# A nanobody against a DUF1987 protein

A phenylalanine on a helix of this DUF1987 domain-containing protein, from Bacteroidota, lies among leucines and other aromatic residues at the site our nanobody covers.

Target: MKDLVLLTSPETPYFPEIRCYYNSAECRIMGESYMEDARKFYNPITEWIQQMLESEGKIKLSVRLIYFNTSTSRTLLQMLKMLALYRQKGANIQIEWSYPAEDPDLKNDIEDLCQEAGIDAHLIPM

Starting nanobody: QVQLVESGGGLVQAGGSLRLSCAASGSTSNIGLMGWYRQAPGKQRELVAAIILDTYIAYADSVKGRFTLSRDNAKNTVYLQMNSLKPEDTAVYYCNVNVGRQYWGQGTQVTVSS

Structure prediction before any mutation:
Amino acid sequence: MKDLVLLTSPETPYFPEIRCYYNSAECRIMGESYMEDARKFYNPITEWIQQMLESEGKIKLSVRLIYFNTSTSRTLLQMLKMLALYRQKGANIQIEWSYPAEDPDLKNDIEDLCQEAGIDAHLIPM
Amino acid sequence: QVQLVESGGGLVQAGGSLRLSCAASGSTSNIGLMGWYRQAPGKQRELVAAIILDTYIAYADSVKGRFTLSRDNAKNTVYLQMNSLKPEDTAVYYCNVNVGRQYWGQGTQVTVSS
């Protein structure tokens, strides 16, 4: 199982940065997410996380999206629901979700997603 | 290390077609993005088309329906078929490969005359 890595830079600011590492059982999603078809973009990431859970029974997911659109919100909800099912089956799942401290509306949106999915995340103001 | 070999480009009349290719060699087992950016004089480099995370193909709105990105079976060469070219497509086109770090080609000039 290989790592899943998509870096960004000031020259290529079009997609969130993705860093999923097999050896540390860790996946990081950072930046902004506003693609029209977020499901297609996130499918390989969701599949990678699911494969990690099937093979090692654990994942640390770190999300630091300072903005995400409705398409991304729906996609993240489905990812969280998948994580909730694996946690019910005994997987060791840690979710850290960072948000701008000055944006309490985003914090509430994240809390609403987690509640709807049935899984808690550690919310980190930054 | 990744090495990029670009080919194609040149001068073409408006309405014409060009095909760019970019072959990646070296440590290519974990490509997160492979595709094309362009930079016109006085403008910032912009995404044209890319295959991202093996499945998602992104196109700039300005090229949708005219440009087609494809990849060979070995997944280390991408092609950009550029049809119905317009003068505003004039730019240096750069191949970009992201394998945990970014690699850029030297660029190839595309010039579309009216």

Every structure here is modelled, and every verdict on binding comes from a calculation on the interface rather than an experiment. Numbering runs sequentially along each chain, not by an antibody scheme, and swaps are always in the binder.

That phenylalanine is target F41, met by binder I52, L53 and Y56 in CDR2. CDR1 and CDR3 reach the target's N-terminal stretch. Each mutant is built from, and compared with, the best design so far.

## The three binding loops

The first mutant, S29T+Y56Q+N98G, is a far poorer predicted binder. Originally, binder S29 hydrogen-bonds to target K2, Y56 lies against target K40 and F41, and N98 bonds to the target's L7 backbone. The mutant has no reliable pose, and any of its swaps could be responsible.

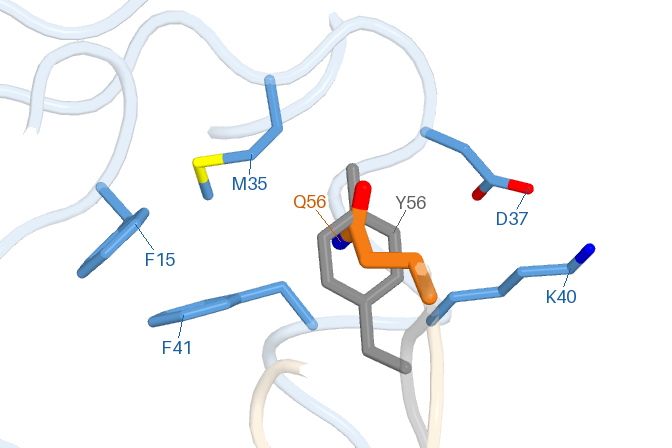
Y56Q near target K40 and F41, with the old side chain gray, the new one orange and target residues blue. Each close-up shows one of several predicted models, with close polar atoms joined by dashes; the discussion ignores those that don't recur across predictions.

G32V+Y56N+G100H also underperforms badly in silico. Both glycines only graze the target near V5, and their replacements need more room, while asparagine lacks the broad face of Y56. The model cannot place this mutant with confidence.

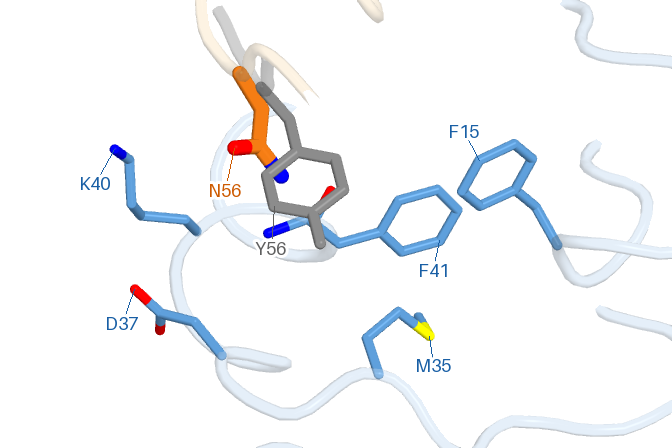
Y56N, overlaid on the earlier pose, near target K40 and F41.

With G32Q+L33Y+I52Y comes a large predicted loss. Binder L33 and I52 both rest on target L6, with I52 also reaching F15 and F41. Three larger side chains may crowd this patch, though the pose is too uncertain to tell.

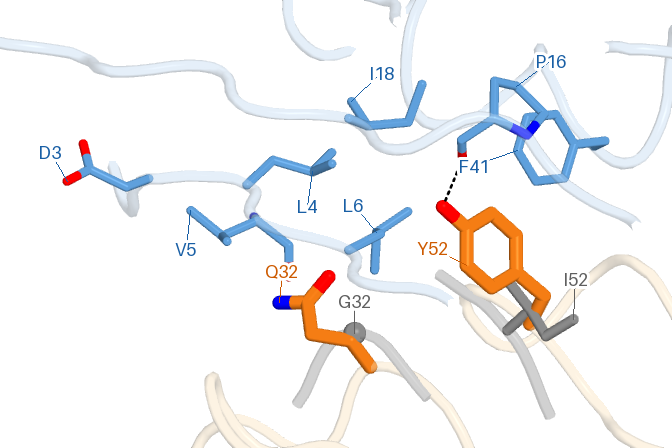
I52Y and G32Q around target V5, L6 and F41.

T55Y+Y56D+N98V ranks far lower, with no dependable pose. It enlarges a residue that skims target K40 and P44, puts a charge beside F41, and removes the amide facing L7. The starting design remains our reference.

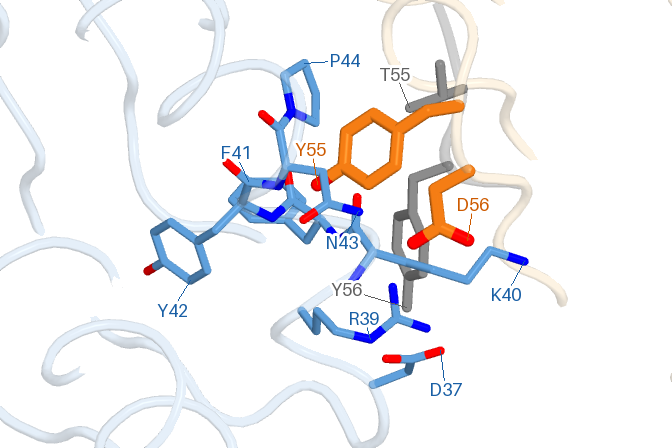
Y56D and T55Y, overlaid on the earlier pose, near target K40, F41 and P44.

## The hydrophobic patch at target F15 and F41

I52L+A58L+N98Q is a better predicted binder. L52 keeps the contacts with target L6, F15 and F41, while L58 presses on F15, which alanine hardly reached. In CDR3, Q98 retains the bond to the target's L7 backbone and adds packing there. Binder T55 also settles against target P44. Fuller packing plausibly explains the gain, though no swap is isolated, and all three carry forward.

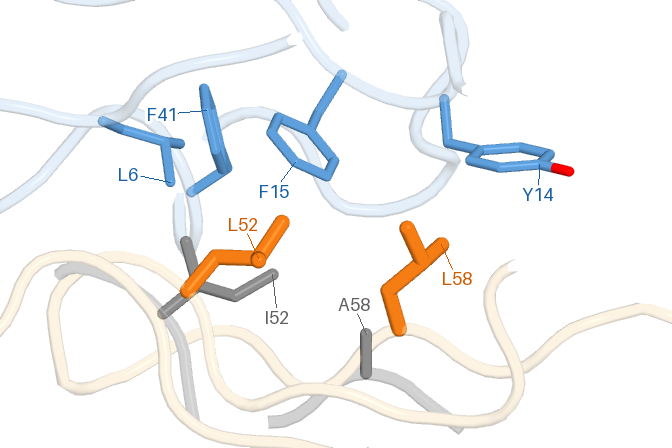
I52L and A58L beside target L6, Y14, F15 and F41.

L52G+L58F+Q102I brings a steep predicted loss and an unresolved pose. Glycine strips away the side chain spanning target L6, F15 and F41, a likely cost. The added ring near F15 and the swap at the edge of L7 cannot be judged separately.

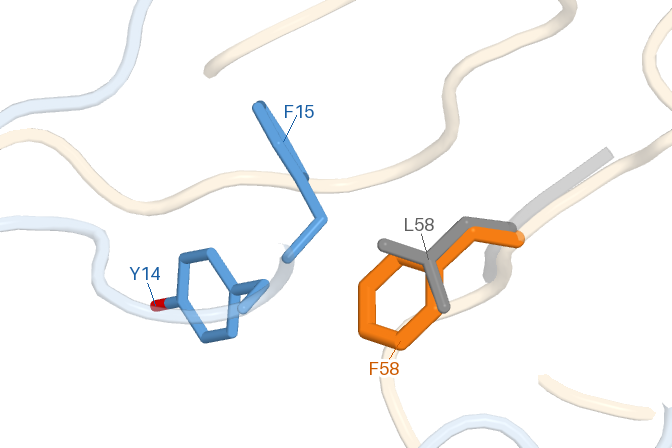
L58F, overlaid on the earlier pose, beside target Y14 and F15.

Y56F alone ranks far lower. By now the tyrosine lies against target M35, D37, K40 and F41, and the swap removes only its hydroxyl. The mutant lacks a trustworthy pose, and those packing contacts do not explain why.

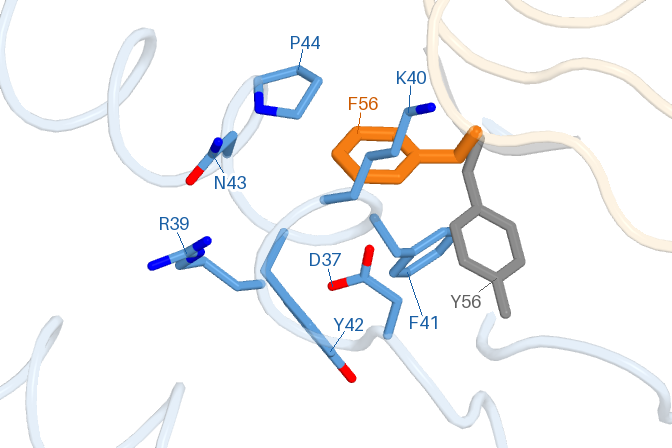
Y56F, overlaid on the earlier pose, near target D37, K40 and F41.

L52M+Y56I+Q98F is a much poorer predicted binder, again without a settled pose. All three replacements are hydrophobic, but they change the shapes facing target F41 and remove the amide that bonds to L7. Greasiness alone seems insufficient.

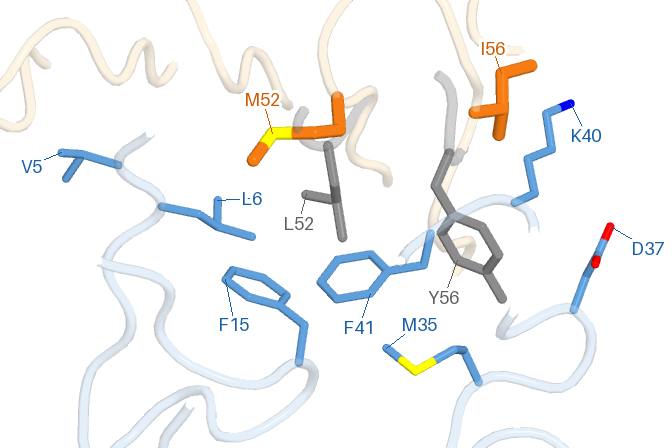
L52M and Y56I, overlaid on the earlier pose, near target L6, F15 and F41.

## CDR1 and the strand at target V5

G32N outperforms the best design so far in silico and is kept. Where glycine merely brushes target V5 and L6, asparagine hydrogen-bonds to the V5 backbone. Binder L58 also gains contact with target Y14. A short amide probably suits a strand whose backbone offers a polar partner.

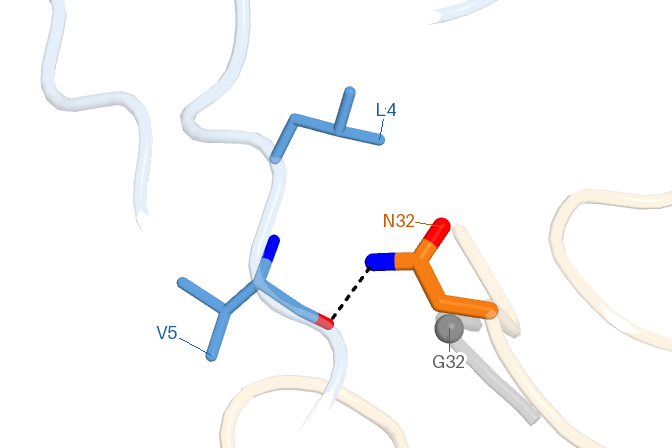
G32N beside target L4 and V5.

N32L produces a large predicted loss, leaving the pose uncertain. Leucine's side chain cannot bond to the target's V5 backbone. Since glycine manages without that bond, nonpolar bulk is probably an additional problem here.

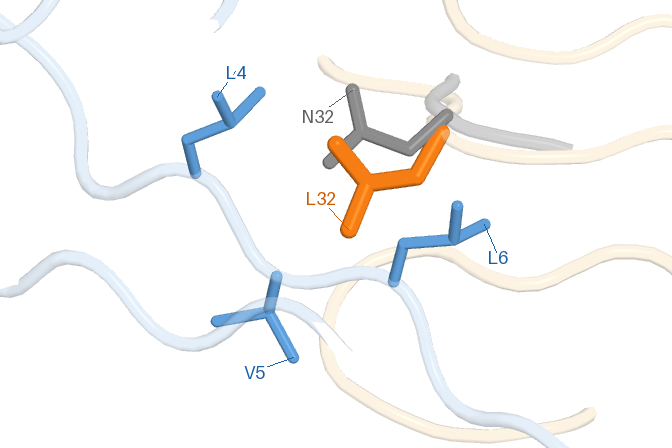
N32L, overlaid on the earlier pose, beside target L4, V5 and L6.

## The target backbone at E36 and L7

Y56F, now made with N32 present, ranks far lower again. This time the model holds a pose. The ring still meets target M35, D37, K40 and F41, but the tyrosine's hydrogen bond to the E36 backbone is gone. Binder T55 also loses its bond to the target's K40 backbone and its contact with P44, although binder N32 gains packing on V5. The hydroxyl appears to help hold this part of CDR2 in place.

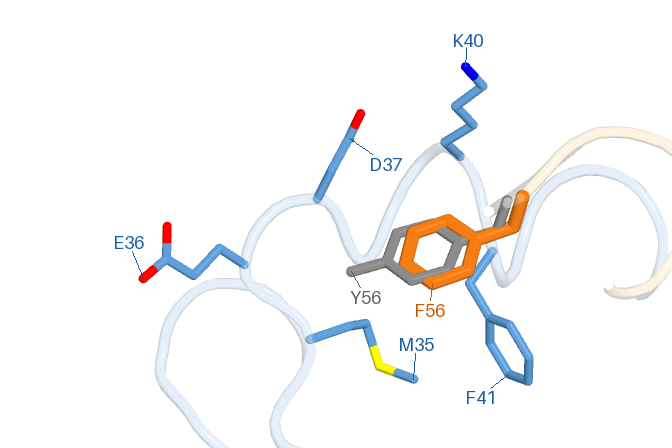
Y56F among target M35, E36, D37, K40 and F41.

Q98M underperforms by a wide margin in silico. Methionine packs against target L6 and L7 but gives up the bond to the L7 backbone. Binder L47 loses its backbone bond to target Y14, and L52 leaves target L6. New packing by binder N32 and L58 apparently cannot compensate, suggesting that position 98 needs a polar tip.

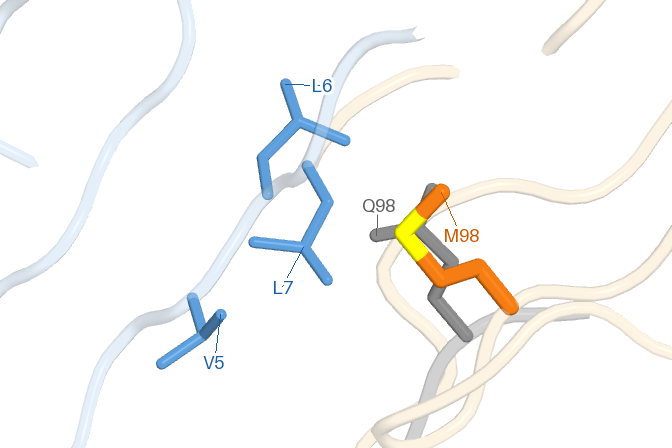
Q98M beside target V5, L6 and L7.

## CDR2 and its neighbours

S29R+L52Y+Y56F is a far poorer predicted binder, with no credible pose. Arginine brings positive charge near target K2, and tyrosine adds bulk against L6 and F41. Y56F is costly by itself, so we learn little about the other two.

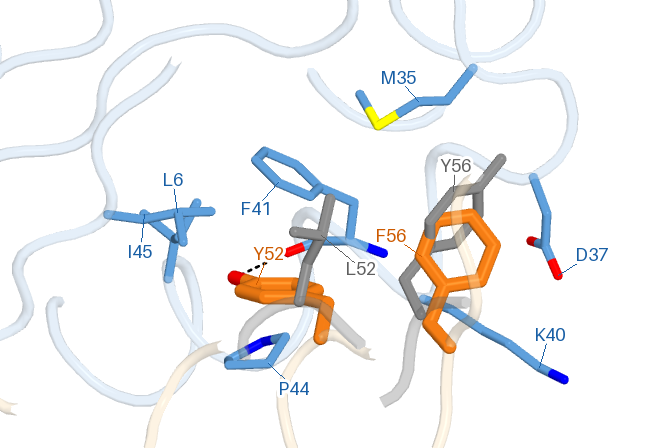
L52Y and Y56F near target L6, K40 and F41.

For L33K+L52F+Y56E the predicted loss is severe, and placement is unreliable. Lysine replaces a leucine resting on target L6 and F15, a ring enlarges position 52, and glutamate replaces the tyrosine near target E36 and D37. Burying charge or bringing like charges together could both hurt.

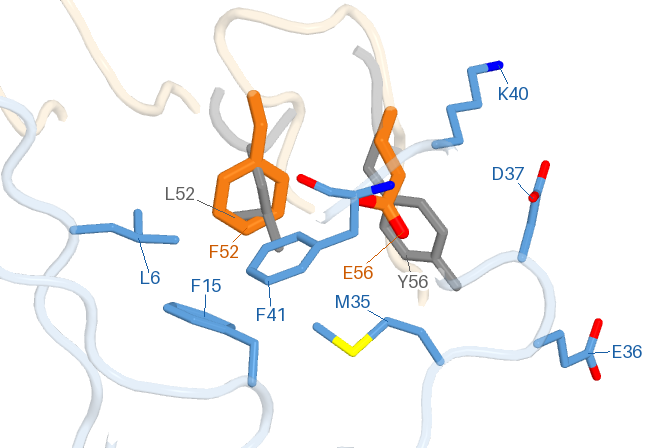
Y56E and L52F, overlaid on the earlier pose, near target F15, E36, D37 and F41.

L52D+Y56N+L58I ranks far lower and yields no firm pose. Aspartate would face nonpolar target L6, F15 and F41, and asparagine is much shorter than the tyrosine reaching E36. These changes obscure any effect of isoleucine beside target Y14.

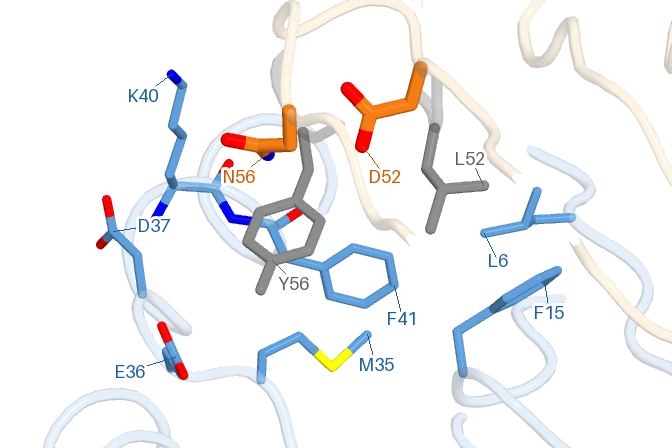
Y56N and L52D, overlaid on the earlier pose, near target L6, F15, E36 and F41.

S29A+Y56R+Q102H underperforms heavily in silico, with its pose in doubt. Binder S29 only grazes target K2, while Q102 rests on target L7. Arginine might seem suited to target E36 and D37, but it sacrifices the tyrosine ring and approaches K40.

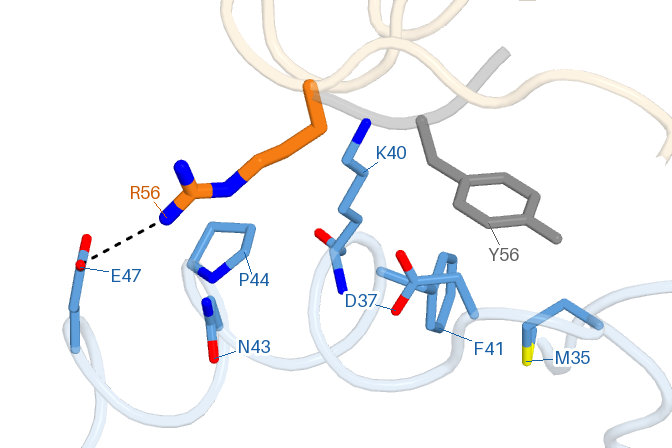
Y56R near target M35, D37, K40 and F41.

## The rim and centre of the interface

D54Q+V99A+Q102S gives a predicted gain, and all three swaps are retained. Binder positions 54 and 99 make no lasting target contact before or after, and S102 gives up glutamine's packing on target L7. The contacts do not account for this result.

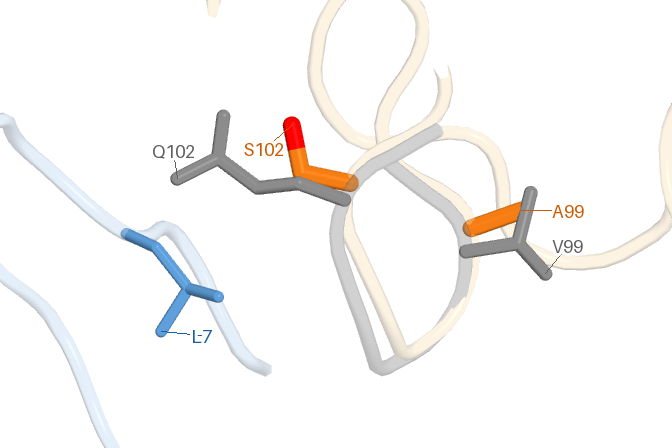
Q102S and V99A near target L7.

L52V ranks lower and is not kept. Valine still touches target L6, F15 and F41, and binder L58 regains F15. However, binder N30 loses its hold on target K2 and the D3 backbone, and Y56 leaves target K40. The shorter side chain may change how the whole nanobody sits.

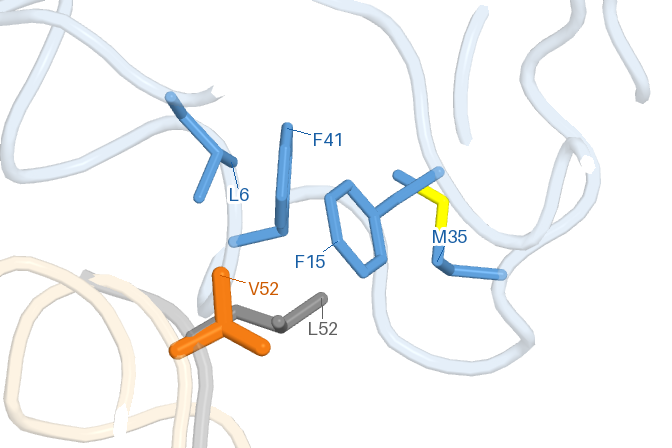
L52V among target L6, F15, M35 and F41.

## What the target asks of a binder

The best design overall carries G32N+I52L+D54Q+A58L+N98Q+V99A+Q102S. It is a far better predicted binder than the start, with a confidently modelled interface.

Final nanobody: QVQLVESGGGLVQAGGSLRLSCAASGSTSNINLMGWYRQAPGKQRELVAAILLQTYILYADSVKGRFTLSRDNAKNTVYLQMNSLKPEDTAVYYCNVQAGRSYWGQGTQVTVSS

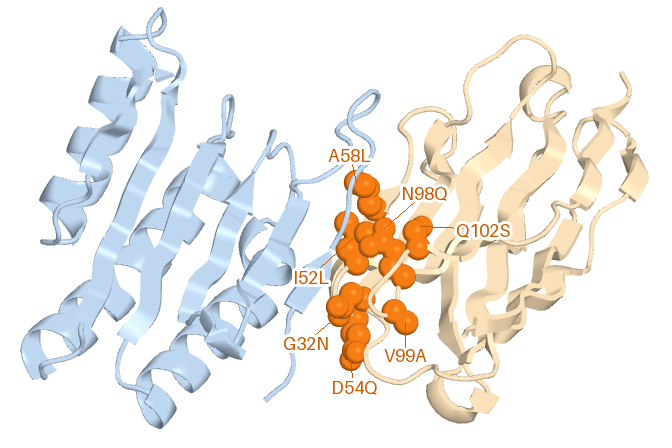
The final complex, with the target pale blue, the binder pale orange and side chains that differ from the start as orange spheres.

The predictions favor aliphatic side chains over target L6, F15 and F41, supplied by binder L33, L52 and L53, with leucine preferred to valine at 52. Binder L53 extends this cover to target L4, P44 and I45, while L47 and L58 meet target Y14.

Around that patch, they favor hydrogen bonds to the target's backbone: binder N30 to D3, N32 to V5, L47 to Y14, T55 to K40, Y56 to E36 and Q98 to L7. The clearest needs are a short amide at 32, tyrosine with its hydroxyl at 56, and an amide at 98.

Avoid trading those three polar groups for purely hydrophobic side chains. Charges or large rings at binder positions 33 and 52 also look unfavorable, although that evidence comes only from combined swaps.